Substitutions in a minibinder against an Arcicella protein-tyrosine-phosphatase

The target is a protein-tyrosine-phosphatase from Arcicella.

Target sequence: MFSFFQKKRDKNNPLFSNIHTDVHSHLIPGVDDGSPDMETSLQFLKALNNLGFKKIITTPHVMTDFYPNTSKDLIEKYNTLKERLVLENIDIDLQLGAEYFLDENFEHLIKNDDLLTFGDNHILIEMSFIEPYRELHQVLFNLISKGYKPILAHPERYPYFVNKLNKLDNIKDMGCAFQVNVLSLTNYYGKVVNKLAMQLFANNMVEFIGTDLHHNRHLSAIQNFPANMQKLVEKTKNLNNTL

Starting minibinder sequence: QDEPKKELVKDFAKYFKKEFGIDADDFVEKLLNPDNDPFEVILELIKKYGSLSPGIKKLLRLFVWNFMKL

The two are predicted to dock like this:
Amino acid sequence: MFSFFQKKRDKNNPLFSNIHTDVHSHLIPGVDDGSPDMETSLQFLKALNNLGFKKIITTPHVMTDFYPNTSKDLIEKYNTLKERLVLENIDIDLQLGAEYFLDENFEHLIKNDDLLTFGDNHILIEMSFIEPYRELHQVLFNLISKGYKPILAHPERYPYFVNKLNKLDNIKDMGCAFQVNVLSLTNYYGKVVNKLAMQLFANNMVEFIGTDLHHNRHLSAIQNFPANMQKLVEKTKNLNNTL
Amino acid sequence: QDEPKKELVKDFAKYFKKEFGIDADDFVEKLLNPDNDPFEVILELIKKYGSLSPGIKKLLRLFVWNFMKL
């Protein structure tokens, strides 16, 4: 919605160099609705690096019915991708996490300490778009009591939080950090998502910013990120570079 | 590029009518109209149909998941 006044972008001042670390992407080939193959993953990594990211935490879906990925299989495919980065002399610090859909299987994964974490014991979680997970508070309690640091992905993208900032504040009060999608600062997901994202920033509720990169439409929109929104992001007190 | 979005929305409407006998052509038109905020239309869809039956809720969950990923 904001700023249709754009200057030509300086190629020598990458968009996201101040953020340094992308904390949410789908770059493990063929495991979810993100990158379908190795060559696409390498293309996306090169493109993210050209945008100024030096460290990339890729977070494939773990979701019982759609993406029943195991930690073992994800690690194996991640190692294969890392080997290709070395062979092609691509200078990117690539790390593996996961984006865990909240369901009963996820509760089992917590109990068994079978979670892919990143940074200082951080874990990325998401919920259904049509309703929150009924046991969200219990899941957050269990994660935190075991020493995990939960991050709720894209809280601005859940329709049930529109005009419910108090519910998001309650989630943060339980010790959950928030990761906002960079494209939510544009009109990519629509003006309502943009408004909620802006409200989260205005209320100092955002710890992390991520691309949530899945496909070429996302990449193209990220590459055209408006300069005025870049300046807004640079002024936030985000924690991306601590990861 | 709206083509995967158009296909998804039309497939949803086709299945919705076939499986549940409900005509959602008005939501198809709203979701495909670039002047409408798709998030608001999805909210309306969930509000109108989300509690009618477990089967409808399951279809809506699948559709909205795929739509939000575009």

All structures and binding effects here are computed predictions, and experiments might show something different.

The starting design serves as the template until a variant improves on it. The first variant has glutamine in place of Leu60, a helix 4 residue that only grazes the target's Ile130. After this substitution, predicted affinity is much lower, and the binder cannot be placed reliably on the target. So slight a contact hardly explains the loss; leucine may instead support the binder's own fold.

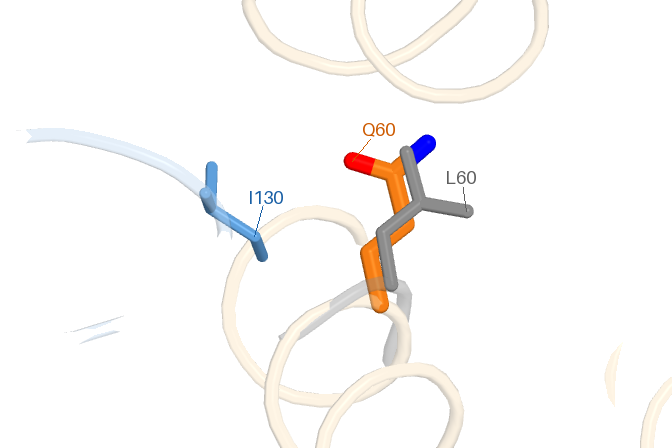
Glutamine in place of Leu60 near the target's Ile130, with the old side chain gray, the new one orange and target residues blue. Only one of the repeated predictions is pictured each time, with dashes for its possible hydrogen bonds; the text counts only contacts that most of the models share.

The next variant combines tryptophan in place of Met68 with valine in place of Lys69, both in helix 4. Met68 rests against the target's Phe129, and the backbones of Met68 and Lys69 hydrogen-bond to the target's Arg157 and His215, respectively. Under this variant, interaction is expected to be strongly disfavoured. No dependable binding arrangement emerges. Tryptophan may be too bulky, and valine suits helices poorly, but the two effects cannot be separated here.

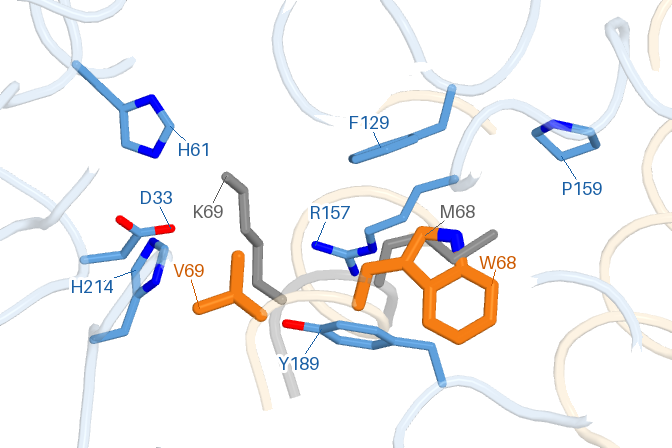
Tryptophan in place of Met68 and valine in place of Lys69, with target residues including His61, Phe129 and Arg157.

Isoleucine in place of Met68 changes only the residue lying against the target's Phe129. The binder bearing it is predicted to underperform the template, and its position on the target is uncertain. Isoleucine is still hydrophobic, but it branches next to the backbone and probably lacks methionine's reach and flexibility.

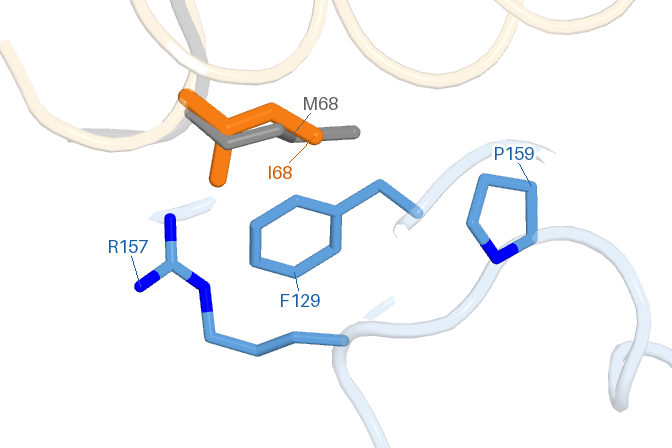
Isoleucine in place of Met68, with the target's Phe129, Arg157 and Pro159.

One helical turn away, tyrosine goes in place of Val64, which sits against the target's Phe129 and Ile130. The prediction marks this substitution as strongly affinity-reducing. There is no trustworthy complex to inspect, though a large ring plausibly cannot fit the space that valine occupies.

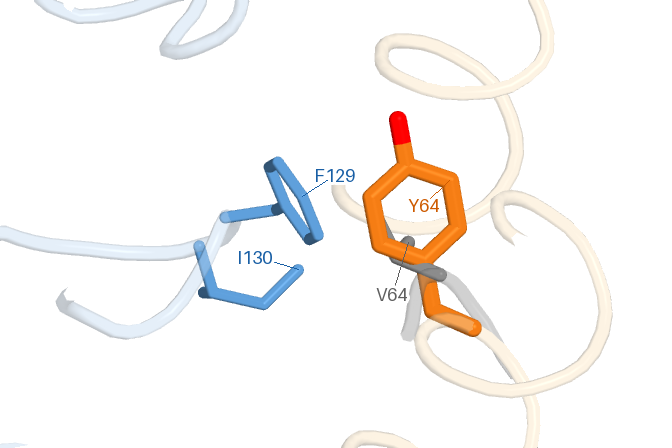
Tyrosine in place of Val64, with the target's Phe129 and Ile130.

Phenylalanine in place of Met68 brings an aromatic ring to the position touching the target's Phe129. The computed verdict is that binding worsens. The new residue keeps both that contact and the backbone hydrogen bond to the target's Arg157, so the contacts do not explain the loss. A rigid ring may adapt to the site less well than a flexible chain.

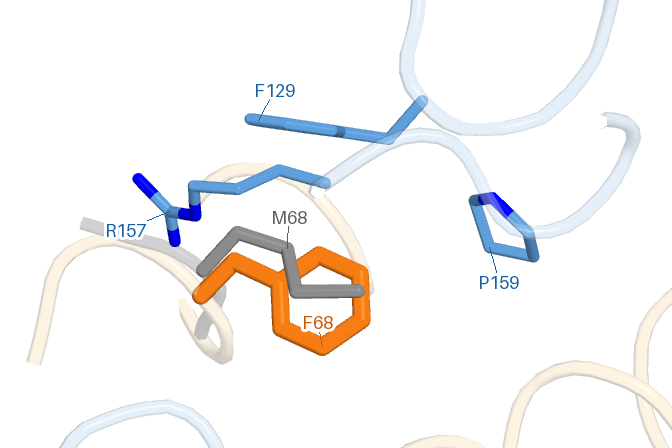
Phenylalanine in place of Met68, with the target's Phe129, Arg157 and Pro159.

Serine goes in place of Lys57, a helix 4 residue that forms a salt bridge with the target's Glu131. After the substitution, modelled affinity is lower. Serine makes no lasting contact with the target. Elsewhere, the binder's Asp2 pairs with the target's Arg217, and the binder's Lys69 reaches the target's Glu126 and Phe129, but these gains apparently do not make up for losing the lysine.

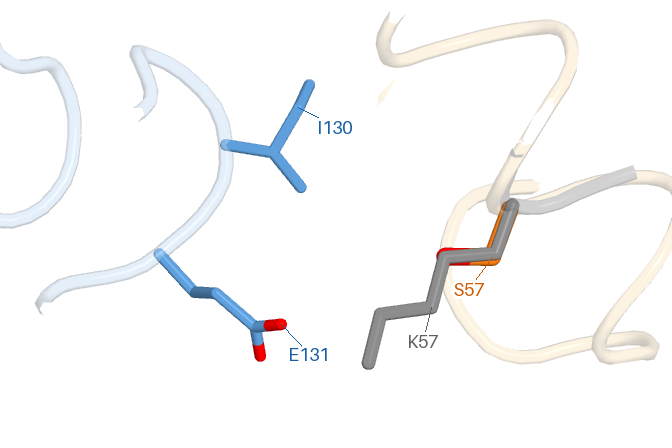
Serine in place of Lys57, with the target's Ile130 and Glu131.

Serine in place of Met68 puts a small polar group where methionine meets the target's Phe129. Interaction is predicted to be disfavoured, and the binder's placement is unresolved. Serine is probably too short to cover the aromatic surface that methionine reaches.

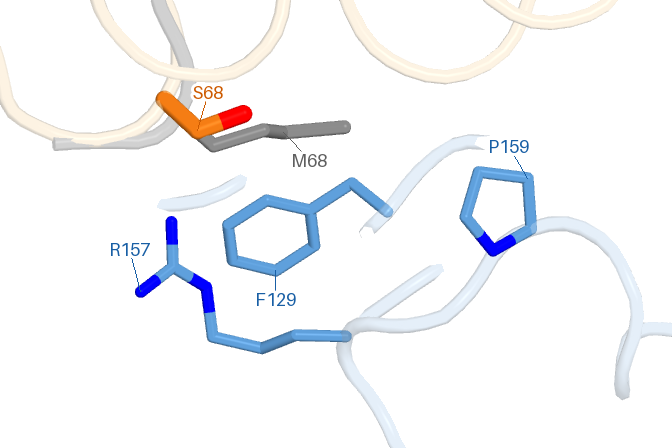
Serine in place of Met68, with the target's Phe129, Arg157 and Pro159.

Another helix 4 variant has glutamate in place of Arg61 and isoleucine in place of Leu62. Arg61 touches the target's Ile130 and forms a salt bridge with its Glu131, while Leu62 leans on the target's Phe66. The binder bearing both substitutions is predicted to outperform the template, and it becomes the new template.

Glu61 stays against Ile130 and hydrogen-bonds to the target's Ser128, although its negative charge now lies near that of Glu131. Ile62 only brushes Phe66, and the binder's Trp65 loses contact with that ring. The new hydrogen bond may outweigh these apparent costs, but neither substitution can be credited alone.

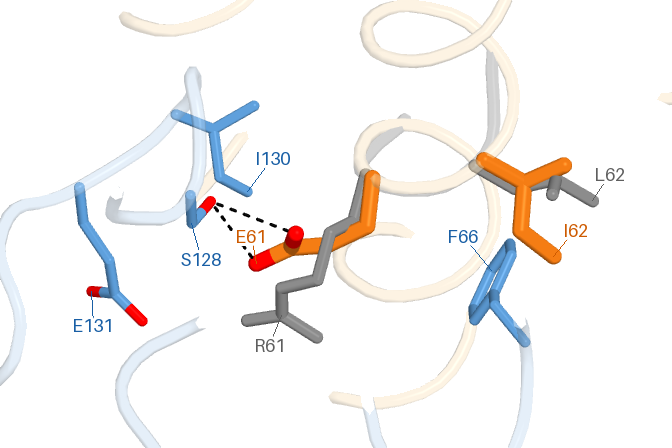
Glutamate in place of Arg61 and isoleucine in place of Leu62, with the target's Phe66, Ser128, Ile130 and Glu131.

Isoleucine goes in place of Lys69, which in this template hydrogen-bonds to the target's His61 and, through its own backbone, to the target's His215. The substitution is computed to be about affinity-neutral and is not kept. Ile69 touches the target's Asp33, and its backbone bonds to the target's His215 and His218. The binder's Trp65 gains a hydrogen bond to Asp33, while its Lys57 loses packing against the target's Glu131. These changes may cancel, and the backbone bond evidently does not require lysine.

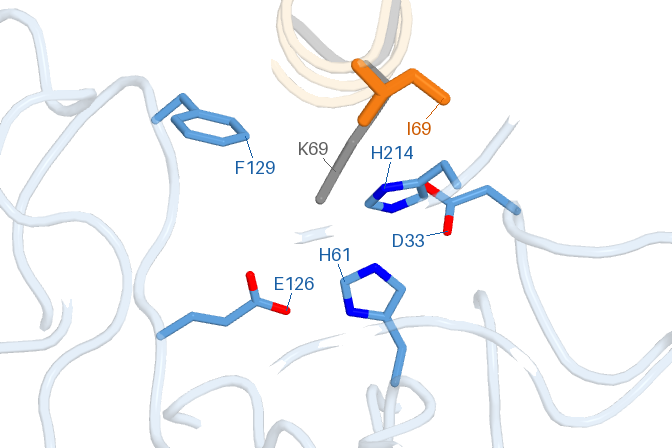
Isoleucine in place of Lys69, with the target's Asp33, His61, Glu126, Phe129 and His214.

The next variant has asparagine in place of Asp37, in a loop, and isoleucine in place of Leu43, in helix 3. Asp37 lies against the target's Gly190 and Val192 and hydrogen-bonds to the target backbone at Lys191 and Val192; Leu43 touches the target's Pro159. The predicted verdict is weaker binding.

Asn37 keeps only a faint contact with Val192, Ile43 still meets Pro159, and the binder's Phe39 loses the target's Tyr158. A charged carboxylate generally accepts hydrogen bonds from backbone NH groups better than a neutral amide does. That makes position 37 the likelier cause, although this pair does not isolate it.

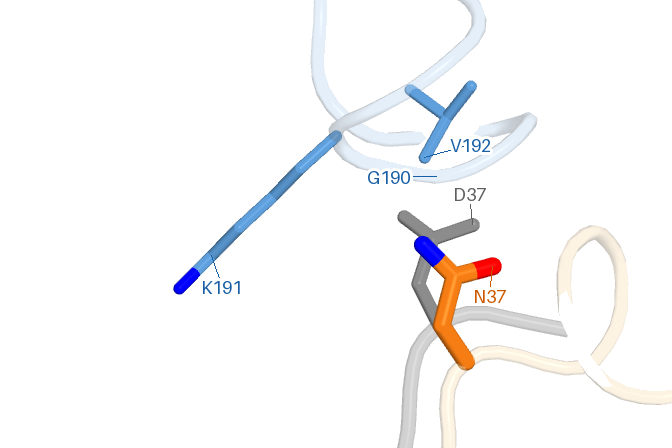
Asparagine in place of Asp37, with the target's Gly190, Lys191 and Val192.

Isoleucine in place of Leu60 is paired with glutamate in place of Leu70, the binder's terminal residue. Leu60 skims the target's Ile130, and the Leu70 backbone hydrogen-bonds to the target's Tyr188. After these substitutions, predicted affinity is lower. Both contacts persist, and Glu70 adds a salt bridge with the target's Arg217, so the contacts leave the decline unexplained. Either substitution could be responsible.

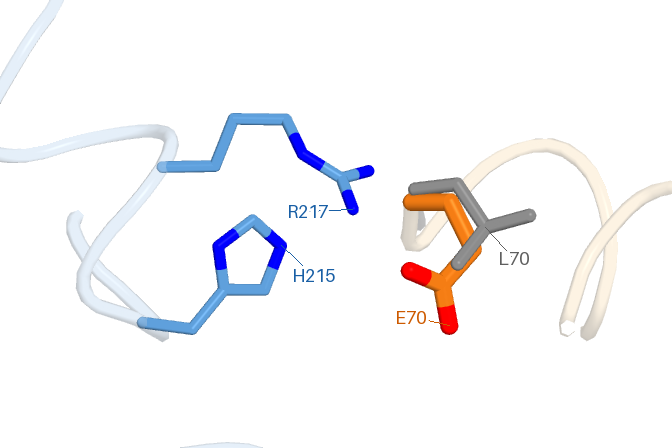
Glutamate in place of Leu70, with the target's His215 and Arg217.

Methionine goes in place of Phe39, the helix 3 residue that covers a target patch made of Arg157, Tyr158, Pro159, Val162, Val192 and Val193. Under this variant, interaction is expected to be strongly favoured, and Met39 joins the template.

Methionine covers the same patch apart from Val162. Elsewhere, the binder's Met68 comes against the target's Arg157, and the binder's Asp2 and Lys69 form salt bridges with the target's Arg217 and Glu126, respectively. A slimmer, flexible hydrophobic chain may let the whole binder settle more closely.

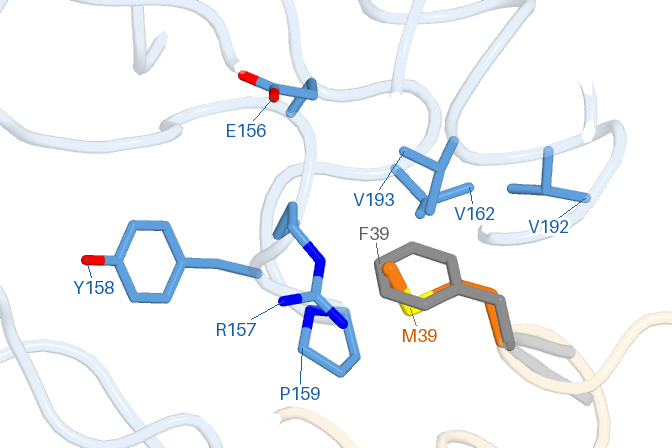
Methionine in place of Phe39, with target residues including Arg157, Tyr158, Pro159, Val162, Val192 and Val193.

Glutamate in place of Asp2 lengthens the helix 1 side chain that now pairs with the target's Arg217. The binder bearing it performs much like the template in the prediction, and Asp2 stays. Glu2 has no consistent target partner, which suggests that this salt bridge contributes little.

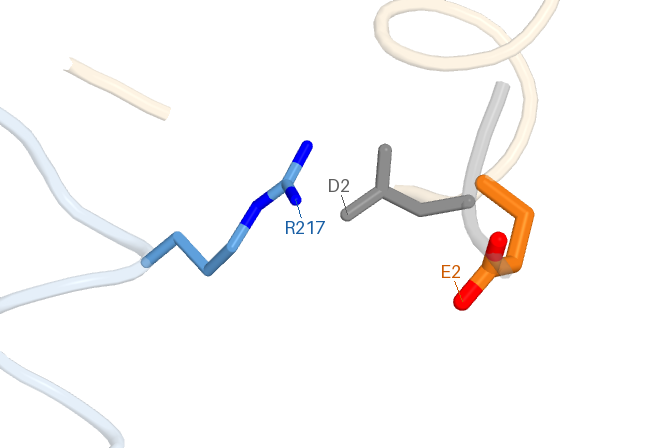
Glutamate in place of Asp2, with the target's Arg217.

Aspartate goes in place of Ile42, a helix 3 residue in marginal contact with the target's Pro159. This substitution is modelled as strongly affinity-reducing. Asp42 does not engage the target, and the binder's Asp2 loses its salt bridge, although its Met39 gains the target's Val162. These small shifts scarcely account for the loss. Isoleucine may belong to the binder's hydrophobic core, where a charge would be costly.

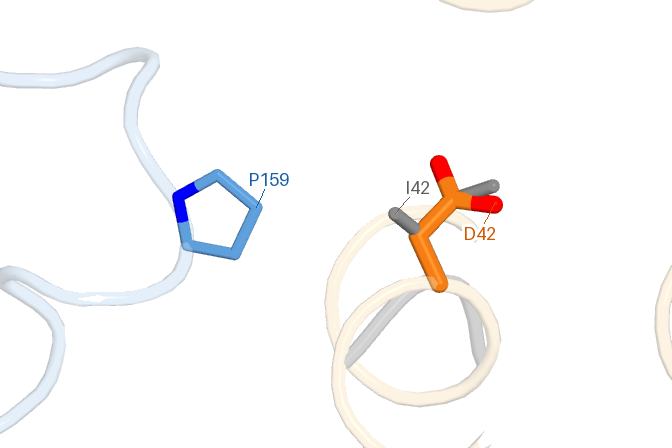
Aspartate in place of Ile42, with the target's Pro159.

Isoleucine in place of Leu43, the residue against the target's Pro159, now appears on its own. The computed verdict is improved binding, and Ile43 is carried forward. It touches both Pro159 and Val162 of the target, while the binder's Met39 also reaches Val162 and its Lys57 meets the target's Ile130. Isoleucine's shape seems to suit this hydrophobic patch. The result also points toward Asn37 as the cause of the earlier paired loss, though the template has changed since then.

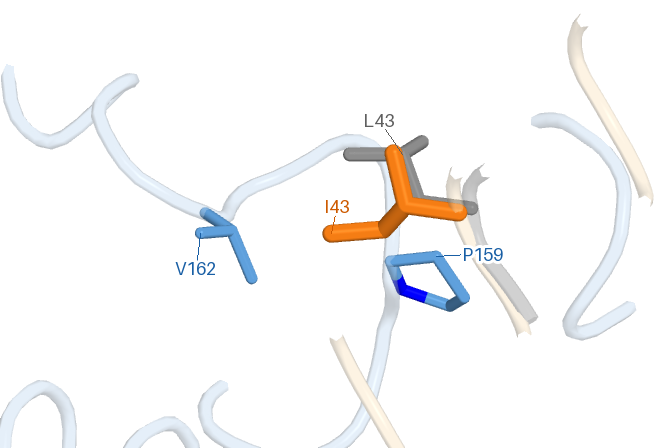
Isoleucine in place of Leu43, with the target's Pro159 and Val162.

Alanine in place of Lys17 comes together with leucine in place of Glu40. Lys17, in helix 1, has no regular target contact, while Glu40, in helix 3, lies against the target's Val192. After these substitutions, expected affinity is much lower.

Leu40 still touches Val192, and Ala17 stays out of the interface. The binder's Tyr49 gains the target's Ile130, but its Met39 loses the target's Val193, and its Lys57 loses both Ile130 and the salt bridge with the target's Glu131. This suggests a shift in how the binder sits, which cannot be assigned to either substitution.

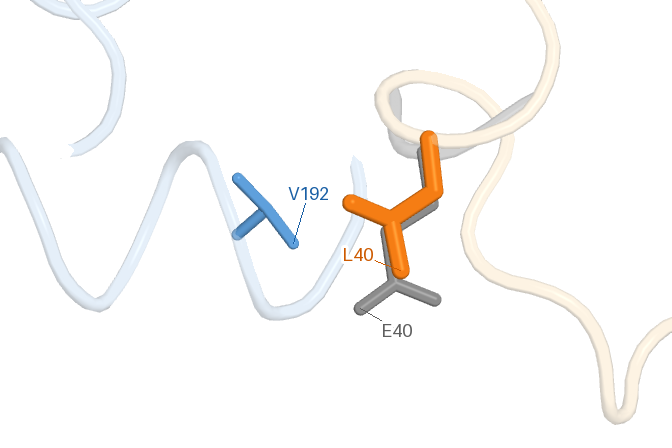
Leucine in place of Glu40, with the target's Val192.

Asparagine goes in place of Val64, which contacts the target's Phe129 and Ile130. Interaction is predicted to be strongly disfavoured. Asn64 keeps Ile130 but loses Phe129, and the binder's Leu70 loses a backbone hydrogen bond to the target's His218. A polar amide probably pays for shedding water beside these nonpolar side chains without receiving a hydrogen bond in return.

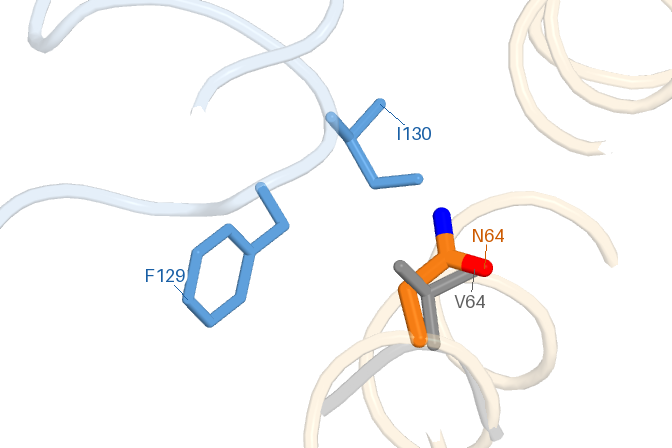
Asparagine in place of Val64, with the target's Phe129 and Ile130.

Glutamine goes in place of Met68, which in this template touches the target's Phe129, Arg157 and Pro159 and bonds to Arg157 through its backbone. The binder bearing it is predicted to perform about like the template, and Met68 is retained. Gln68 loses Pro159 but keeps the other contacts and adds hydrogen bonds to the backbone and side chain of Arg157. Glutamine resembles methionine in length and flexibility, so shape may matter more here than hydrophobicity.

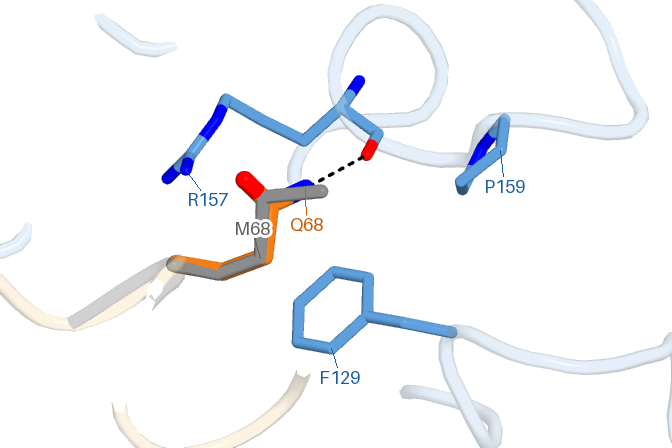
Glutamine in place of Met68, with the target's Phe129, Arg157 and Pro159.

The best design overall has methionine in place of Phe39, isoleucine in place of Leu43, glutamate in place of Arg61 and isoleucine in place of Leu62. Its predicted binding is far better than that of the starting design, and its interface is modelled with confidence.

Final sequence: QDEPKKELVKDFAKYFKKEFGIDADDFVEKLLNPDNDPMEVIIELIKKYGSLSPGIKKLLEIFVWNFMKL

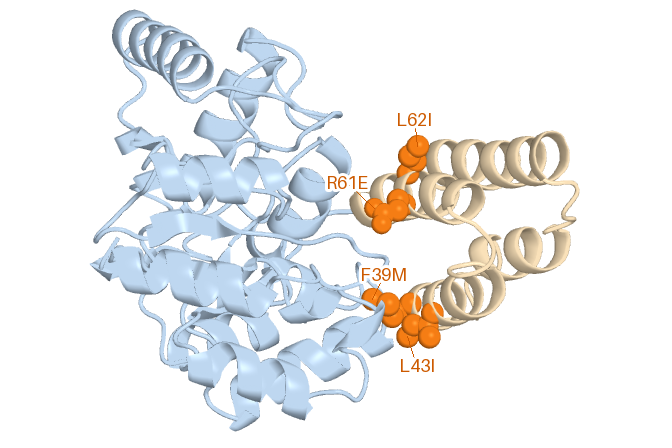
The final complex, with the target pale blue, the binder pale orange and the side chains that differ from the start shown as orange spheres.

Against this target, the predictions favour an interface carried by binder helices 3 and 4. Helix 3 does best with flexible methionine at 39 and isoleucine at 43, covering the hydrophobic target surface around Pro159, Val162 and Val192. Aspartate at binder position 37, which bonds to the target backbone, and glutamate at 40 seem worth keeping, though the evidence for both comes from paired substitutions.

In helix 4, the predictions favour small, nonpolar valine at 64 and a long, flexible methionine or glutamine at 68, both against the target's Phe129. They also favour lysine at 57, opposite the target's Glu131, and the binder's Glu61 and Ile62 as a pair. The binder's Trp65 makes broad contact around the target's His61, Phe101 and Phe129 but is never varied, while binder position 69 accepts lysine or isoleucine.

The predictions argue against bulky or polar residues at binder position 64 and against aromatic, short or beta-branched ones at 68. They also disfavour polar or charged replacements for the binder's Ile42 and Leu60, which appear to matter despite having little contact with the target.